Engineer: The target is the terminase small subunit: MTNIKSQDPISMEDLQDYFRFVVHKDVKDEKHAKKIKRISRRVITMSDATMLYKALDQYQENLIGLLMETISVQESVLRKLGATDDMFKEAAEEYTKAVEETVKEQTEVQEKLEAAKEEMEGK

The starting design is a 65-residue minibinder: SRRMMRILRRLERQLEEMAELLRELYEEAKREGDDDDAAIASQLMSGIRRKMKLVQKLMRRVARQ

Predicted starting complex, target first:
């Protein structure tokens, strides 16, 4: 129940809790959310930061490896089904256009929200 | 697939957040004159840039499917 001073080493348990929050945005309940907020305000050492980085690096390398394998297998199956280089190129162009449309829509929504907020604040 | 693209975008955002944290640590170390800590933060940021390139390459491959 006592506050832990920022100069004390962060526990492995607390560091792992913070890691899961950063990676998965997992928060079980309000008590857990308060714990995460308290951890996030700690001053950390470079040793603490290195430990967090190594944990995230390991997770991310494993995930990238699994995605790389899955994508390669899917490409092989698609080619066996007759997919050509032109088909892959066309699909990539269609995806890029769809992403650009989504970004444009999100930007327009943000601009409308900022304008509405400024109008309310002027009162 | 849309699922794989969603996973890759989340990973890219995580890498961006990690880079921002490390940049803050770098700037703090520079203000305190701690060259060793600044070098560590810089080295860690280089690793993040490498992973960013891999993620972006995978995103292009997924987009071709």
């Amino acid at each position: 129940m006592t506050n832990i001073k920022s100069q004390d080493p962060i526990s492995m348990e607390d560091l792992q809790d913070y890691f899961r929050f950063v990676v998965h945005k997992d928060v079980k309940d309000e008590k857990h959310a308060k714990k995460i907020k308290r951890i996030s305000r700690r001053v950390i050492t470079m040793s603490d930061a290195t430990m967090l980085y190594k944990a995230l690096d390991q997770y991310q390398e494993n995930l990238i490896g699994l995605l790389m394998e899955t994508i390669s297998v899917q490409e092989s199956v698609l080619r066996k089904l007759g997919a050509t280089d032109d088909m892959f190129k066309e699909a990539a162009e269609e995806y890029t256009k769809a992403v650009e449309e989504t970004v444009k829509e999100q930007t327009e929504v943000q601009e409308k929200l900022e304008a509405a907020k400024e109008e309310m604040e002027g009162k | 697939s849309r699922r794989m693209m969603r996973i890759l975008r989340r990973l890219e955002r995580q890498l961006e957040e990690m880079a921002e944290l490390l940049r803050e640590l770098y700037e703090e170390a520079k203000r305190e004159g701690d060259d060793d800590d600044a070098a560590i933060a810089s080295q860690l940021m280089s690793g993040i840039r490498r992973k960013m390139k891999l993620v972006q390459k995978l995103m292009r491959r997924v987009a071709r499917q």

Where does it sit?

Analyst: Its two helices lie along a mostly helical site. The target offers a hydrophobic stripe through Y53, L63, I64, L67, M68 and I71, polar groups at D57, Q60, E61 and E75, and a further patch around Y95. All structures and binding effects here are computed predictions, not measurements.

Engineer: Call the best design so far the parent, and number swaps on the binder. What does I7T+R60I do?

Analyst: Predicted affinity rises, and this variant becomes the parent. In helix 1, T7 keeps the isoleucine's contacts with target L63 and L67. In helix 2, I60 meets target Y95, whereas the arginine had no lasting partner. That added hydrophobic contact may help, though the swaps aren't separated.

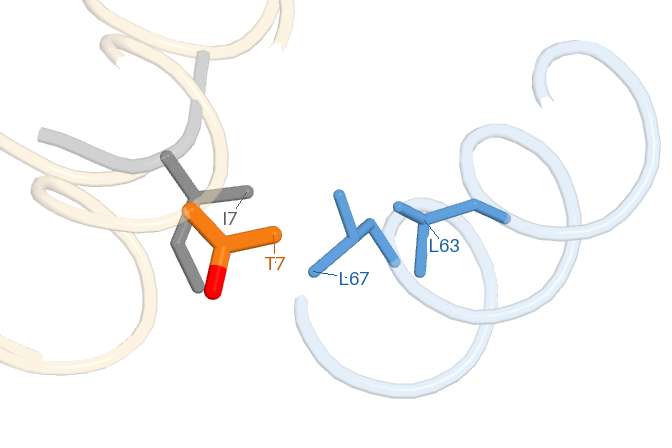
I7T beside target L63 and L67, with the old side chain gray, the new one orange and target residues blue. Each close-up shows one of several predicted models, with close polar atoms joined by dashes; the text goes by what most predictions agree on, which may be fewer bonds.

Engineer: And K51F?

Analyst: It scores far below the parent in the prediction. K51, in helix 2, forms a salt bridge with target D57, hydrogen-bonds to Q60 and lies against E61 and I64. Phenylalanine cannot make those polar bonds, which probably explains why the variant has no reliable placement.

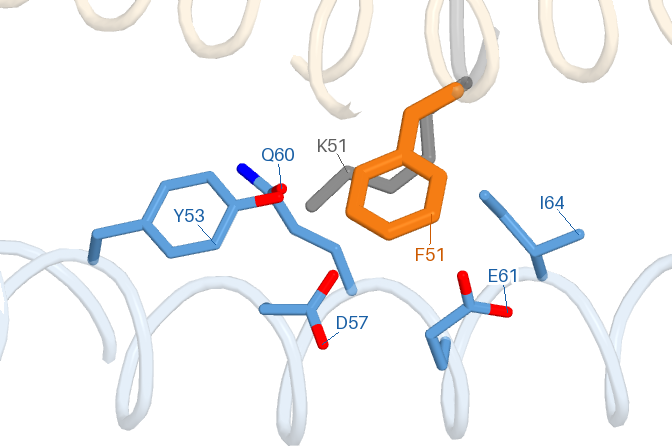
K51F laid onto the parent's pose, near target D57, Q60 and E61.

Engineer: What about L25Y+L58K?

Analyst: The pair is expected to reduce affinity sharply, and its pose is uncertain. L25 in helix 1 has no consistent partner, but L58 in helix 2 rests on target M68 and I71. Putting a charge on that greasy surface is a plausible cost, although the tyrosine may contribute.

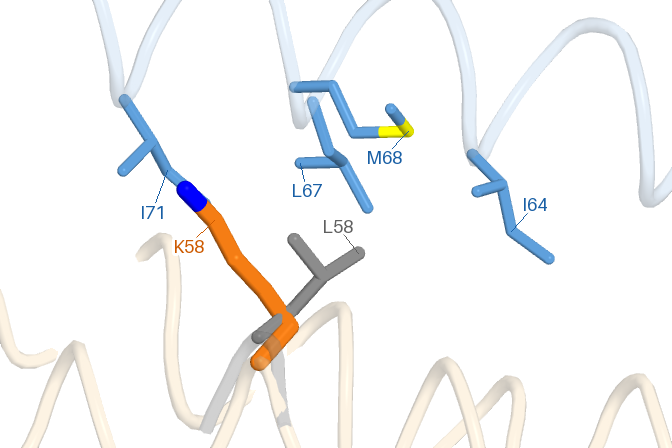
L58K laid onto the parent's pose, near target M68 and I71.

Engineer: How does R61S+A63M fare?

Analyst: It comes out behind in the prediction, without a trustworthy pose. Near the end of helix 2, R61 lies against target I71, hydrogen-bonds to S72 and pairs with E75, while A63 touches target Y95. Serine lacks arginine's reach and charge, and methionine may crowd the ring; either could matter.

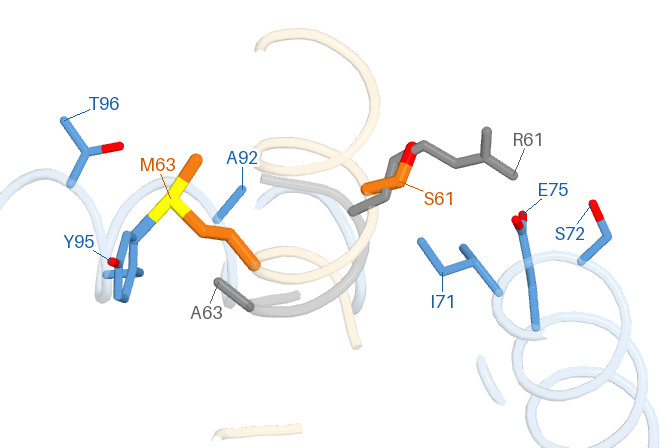
R61S+A63M near target I71, S72, E75 and Y95.

Engineer: What happens with L15F?

Analyst: Predicted affinity falls steeply, and no convincing complex emerges. L15 in helix 1 only grazes target Q60, so lost contacts don't explain this. The ring may simply not fit.

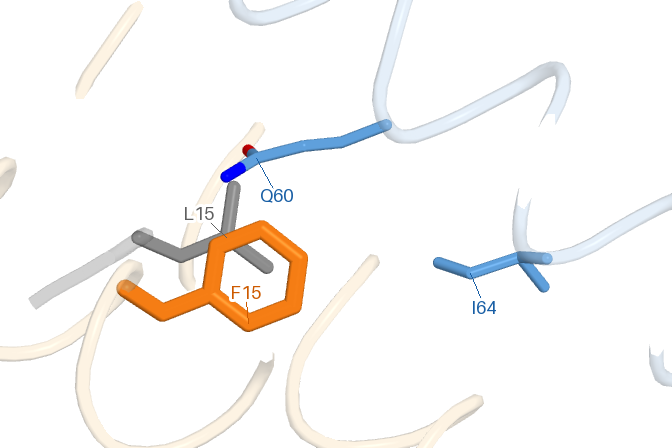
L15F near target Q60 and I64.

Engineer: And L44I+R50F, both in helix 2?

Analyst: That variant is expected to be a weaker binder. Isoleucine keeps the leucine's contact with target Y53, but F50 gives up the salt bridge to target E61 and finds no replacement. The lost bridge is the visible difference, though isoleucine's branched shape could also count.

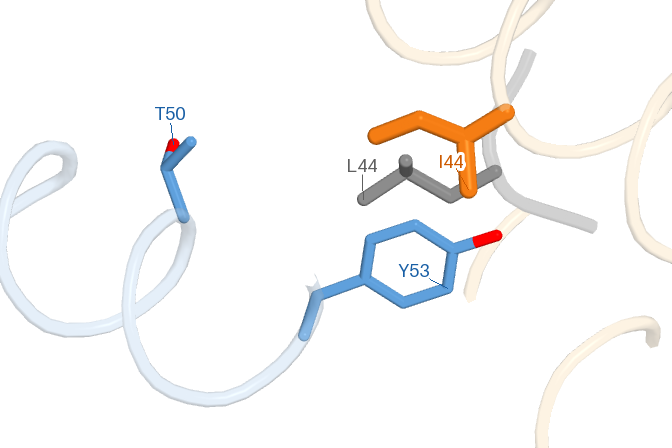
L44I beside target T50 and Y53.

Engineer: What does D37M+K51N give?

Analyst: A large drop in predicted affinity, with no dependable pose. D37, early in helix 2, touches target M46. Asparagine at 51 is polar, but short and neutral, so it cannot preserve the salt bridge to target D57. That fits the phenylalanine result, although D37M clouds the comparison.

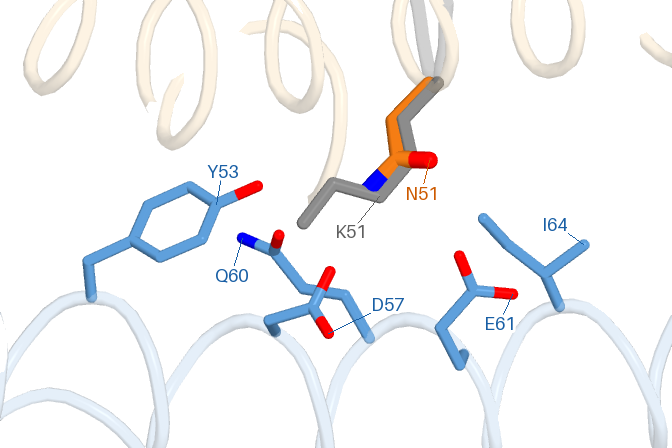
K51N laid onto the parent's pose, near target D57, Q60 and E61.

Engineer: How about L11Y?

Analyst: It falls far behind in the prediction and cannot be placed with confidence. L11, in helix 1, nestles against target Q60 and L63. A rigid ring with a hydroxyl is probably too bulky there.

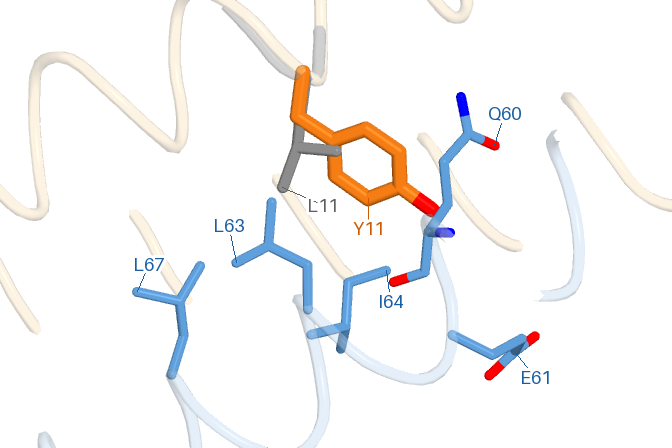
L11Y laid onto the parent's pose, near target Q60, L63 and I64.

Engineer: And L8F+R61Q?

Analyst: Predicted affinity falls. In helix 1, F8 keeps the leucine's contact with target L67 and adds I71. Q61, however, loses the arginine's hold on target I71, S72 and E75, and binder R50's salt bridge also goes. Those losses may outweigh the ring's extra contact.

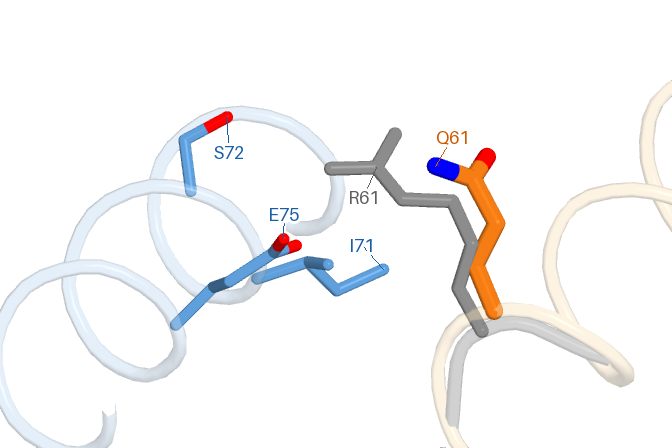
R61Q near target I71, S72 and E75.

Engineer: What comes of T7I+L44D?

Analyst: It is expected to be a much weaker binder, and its placement is unresolved. T7I restores the starting residue, which already lay against target L63 and L67. That makes L44D the likelier culprit, since it offers a short, charged group where leucine covered target Y53.

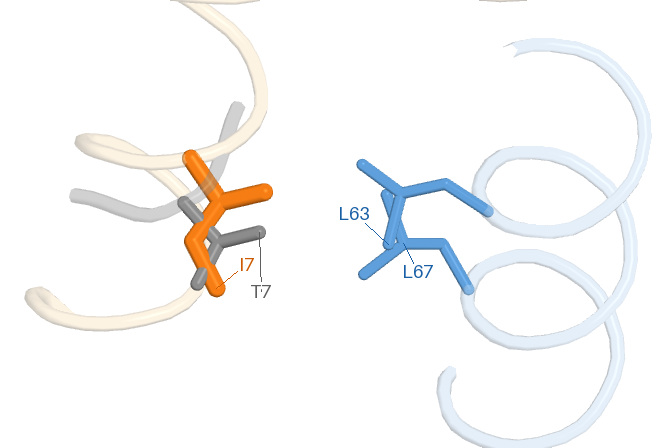
T7I beside target L63 and L67.

Engineer: And L44Y?

Analyst: This swap is expected to enhance affinity and is carried forward. Tyrosine keeps the contact with target Y53, and its broad ring may cover that aromatic neighbor better. Elsewhere, binder L54 gains target M68 and binder I60 gains target A92.

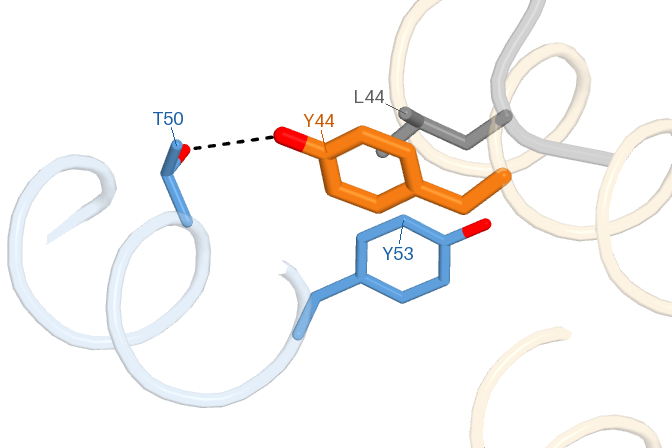
L44Y beside target T50 and Y53.

Engineer: What about L11M?

Analyst: It comes out ahead in the prediction, giving a new parent. M11 keeps target Q60 and L63, reaches I64 and makes a backbone hydrogen bond with Q60. A flexible chain apparently fits where tyrosine does not. Other contacts shift too: binder L15 gains target Q60 and binder M18 gains target L52, while binder K51 trades its Q60 hydrogen bond for a salt bridge to target E61, replacing R50 there.

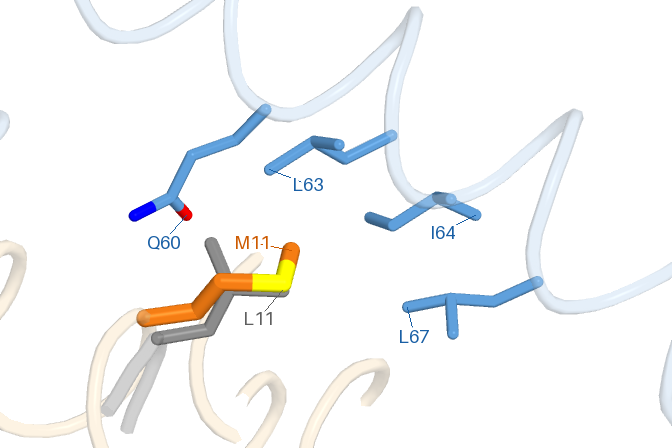
L11M among target Q60, L63, I64 and L67.

Engineer: How does R61G do?

Analyst: Predicted affinity plunges. Glycine loses the contacts with target I71, S72 and E75, and binder L58 slips off I71 as well. This single swap shows the arginine's value in the predictions, though glycine may also loosen the helix.

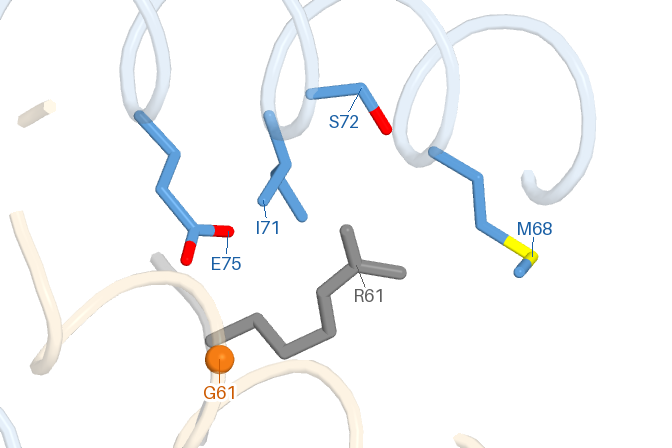
R61G near target I71, S72 and E75.

Engineer: And L21A+M59F?

Analyst: The prediction puts it far below the parent, with no credible pose. L21 in helix 1 leans on target loop residue I44, which alanine may be too short to reach. M59 in helix 2 just brushes target Y95, and a ring there could disturb packing. Their effects can't be separated.

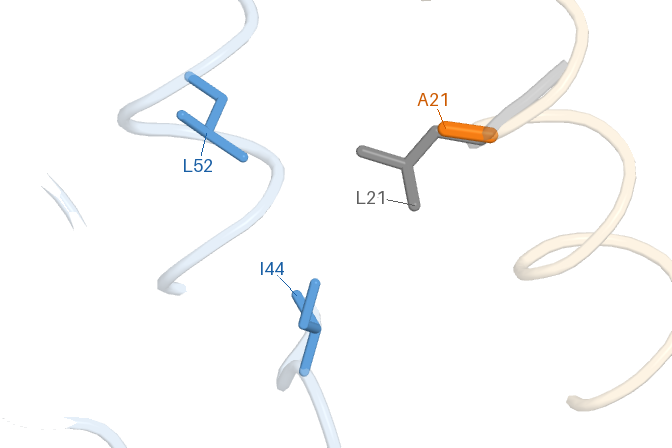
L21A laid onto the parent's pose, near target I44 and L52.

Engineer: What does E17D+Y44F do?

Analyst: It is expected to reduce affinity greatly. In this parent, Y44 hydrogen-bonds to target T50; phenylalanine still touches T50 and Y53 but loses that bond. In helix 1, D17 loses the glutamate's faint contact with target V22. The hydroxyl may matter, but so may aspartate's poorer fit to a helix.

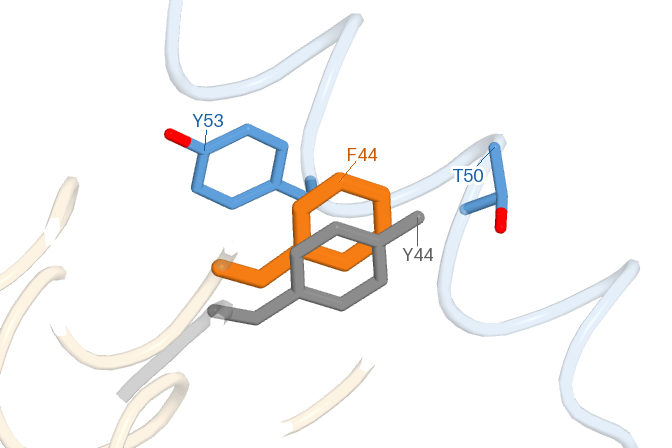
Y44F beside target T50 and Y53.

Engineer: And M59K+Q65L?

Analyst: Predicted affinity rises, so both swaps join the parent. K59 skims target Y95 just as methionine does. At the binder's tail, L65 gives up a hydrogen bond to the backbone of target I71, keeps E75 and L78, and adds Q74. Leucine may suit that partly hydrophobic spot, although neither swap appears alone.

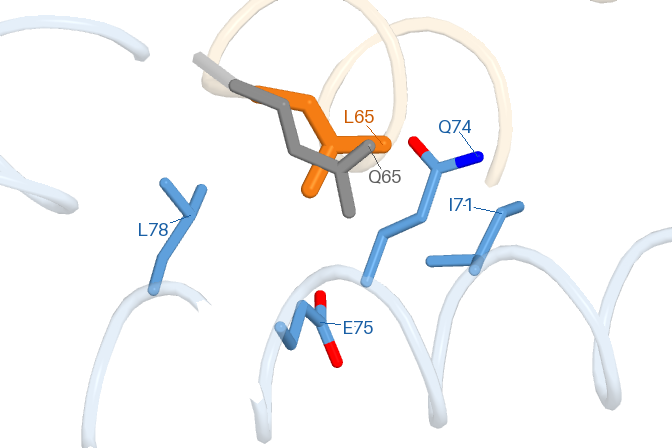
Q65L near target I71, Q74, E75 and L78.

Engineer: How about A63I?

Analyst: It scores below the parent in the prediction. Isoleucine adds target A92 to alanine's contact with Y95, but binder I60 loses both, and binder M5 loses Y95. Binder R64 also ends up near target R79, a like charge. The larger side chain seems to displace its neighbors.

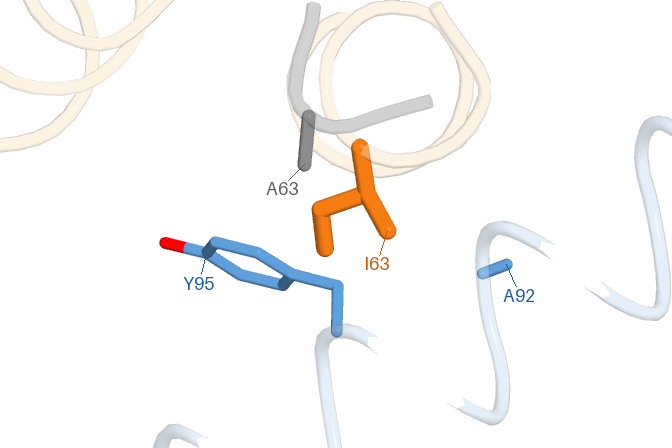
A63I beside target A92 and Y95.

Engineer: And L8F+D34G?

Analyst: That variant is expected to be a far weaker binder. F8 touches target L67, as leucine does. In the binder's connecting loop, G34 loses a marginal contact with target K5, while binder L65 gains target I71. These small changes don't explain so large a drop.

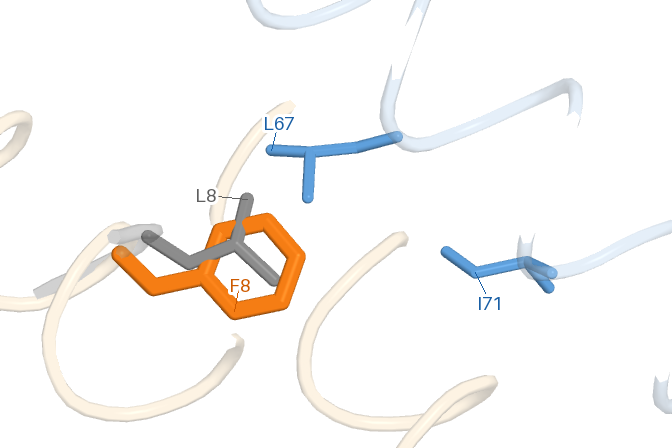
L8F near target L67 and I71.

Engineer: Which design is best overall?

Analyst: The one carrying I7T+L11M+L44Y+M59K+R60I+Q65L. It is expected to be a much stronger binder than the start, and its interface is confidently modelled: SRRMMRTLRRMERQLEEMAELLRELYEEAKREGDDDDAAIASQYMSGIRRKMKLVQKLKIRVARL

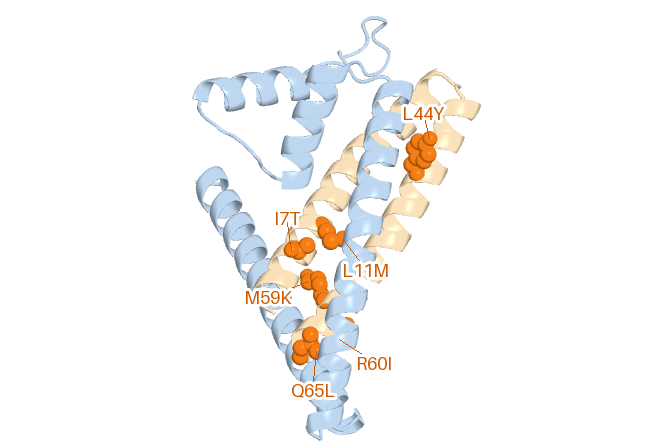
The final complex, with the target pale blue, the binder pale orange and the side chains changed from the start as orange spheres.

Engineer: What does this target want from a binder?

Analyst: The predictions favor hydrophobic coverage of the stripe, anchored by long, positively charged side chains. Binder M4, L8 and L58 cover the stretch from target L67 to I71, flexible M11 fits by target Q60 and I64, and Y44 meets target Y53 while hydrogen-bonding to T50. Binder K51 pairs with target D57 and E61, and binder R61 with target S72 and E75.

Near target Y95, they favor a small residue at binder position 63. Binder I60 and L65 also appear to suit that end, though each arrives with another swap.

They disfavor replacing K51 or R61 with neutral residues, and putting aromatic rings at binder positions 11 or 15. Less certainly, because the evidence comes from paired swaps, they argue against phenylalanine at 8, aspartate at 44 and lysine at 58.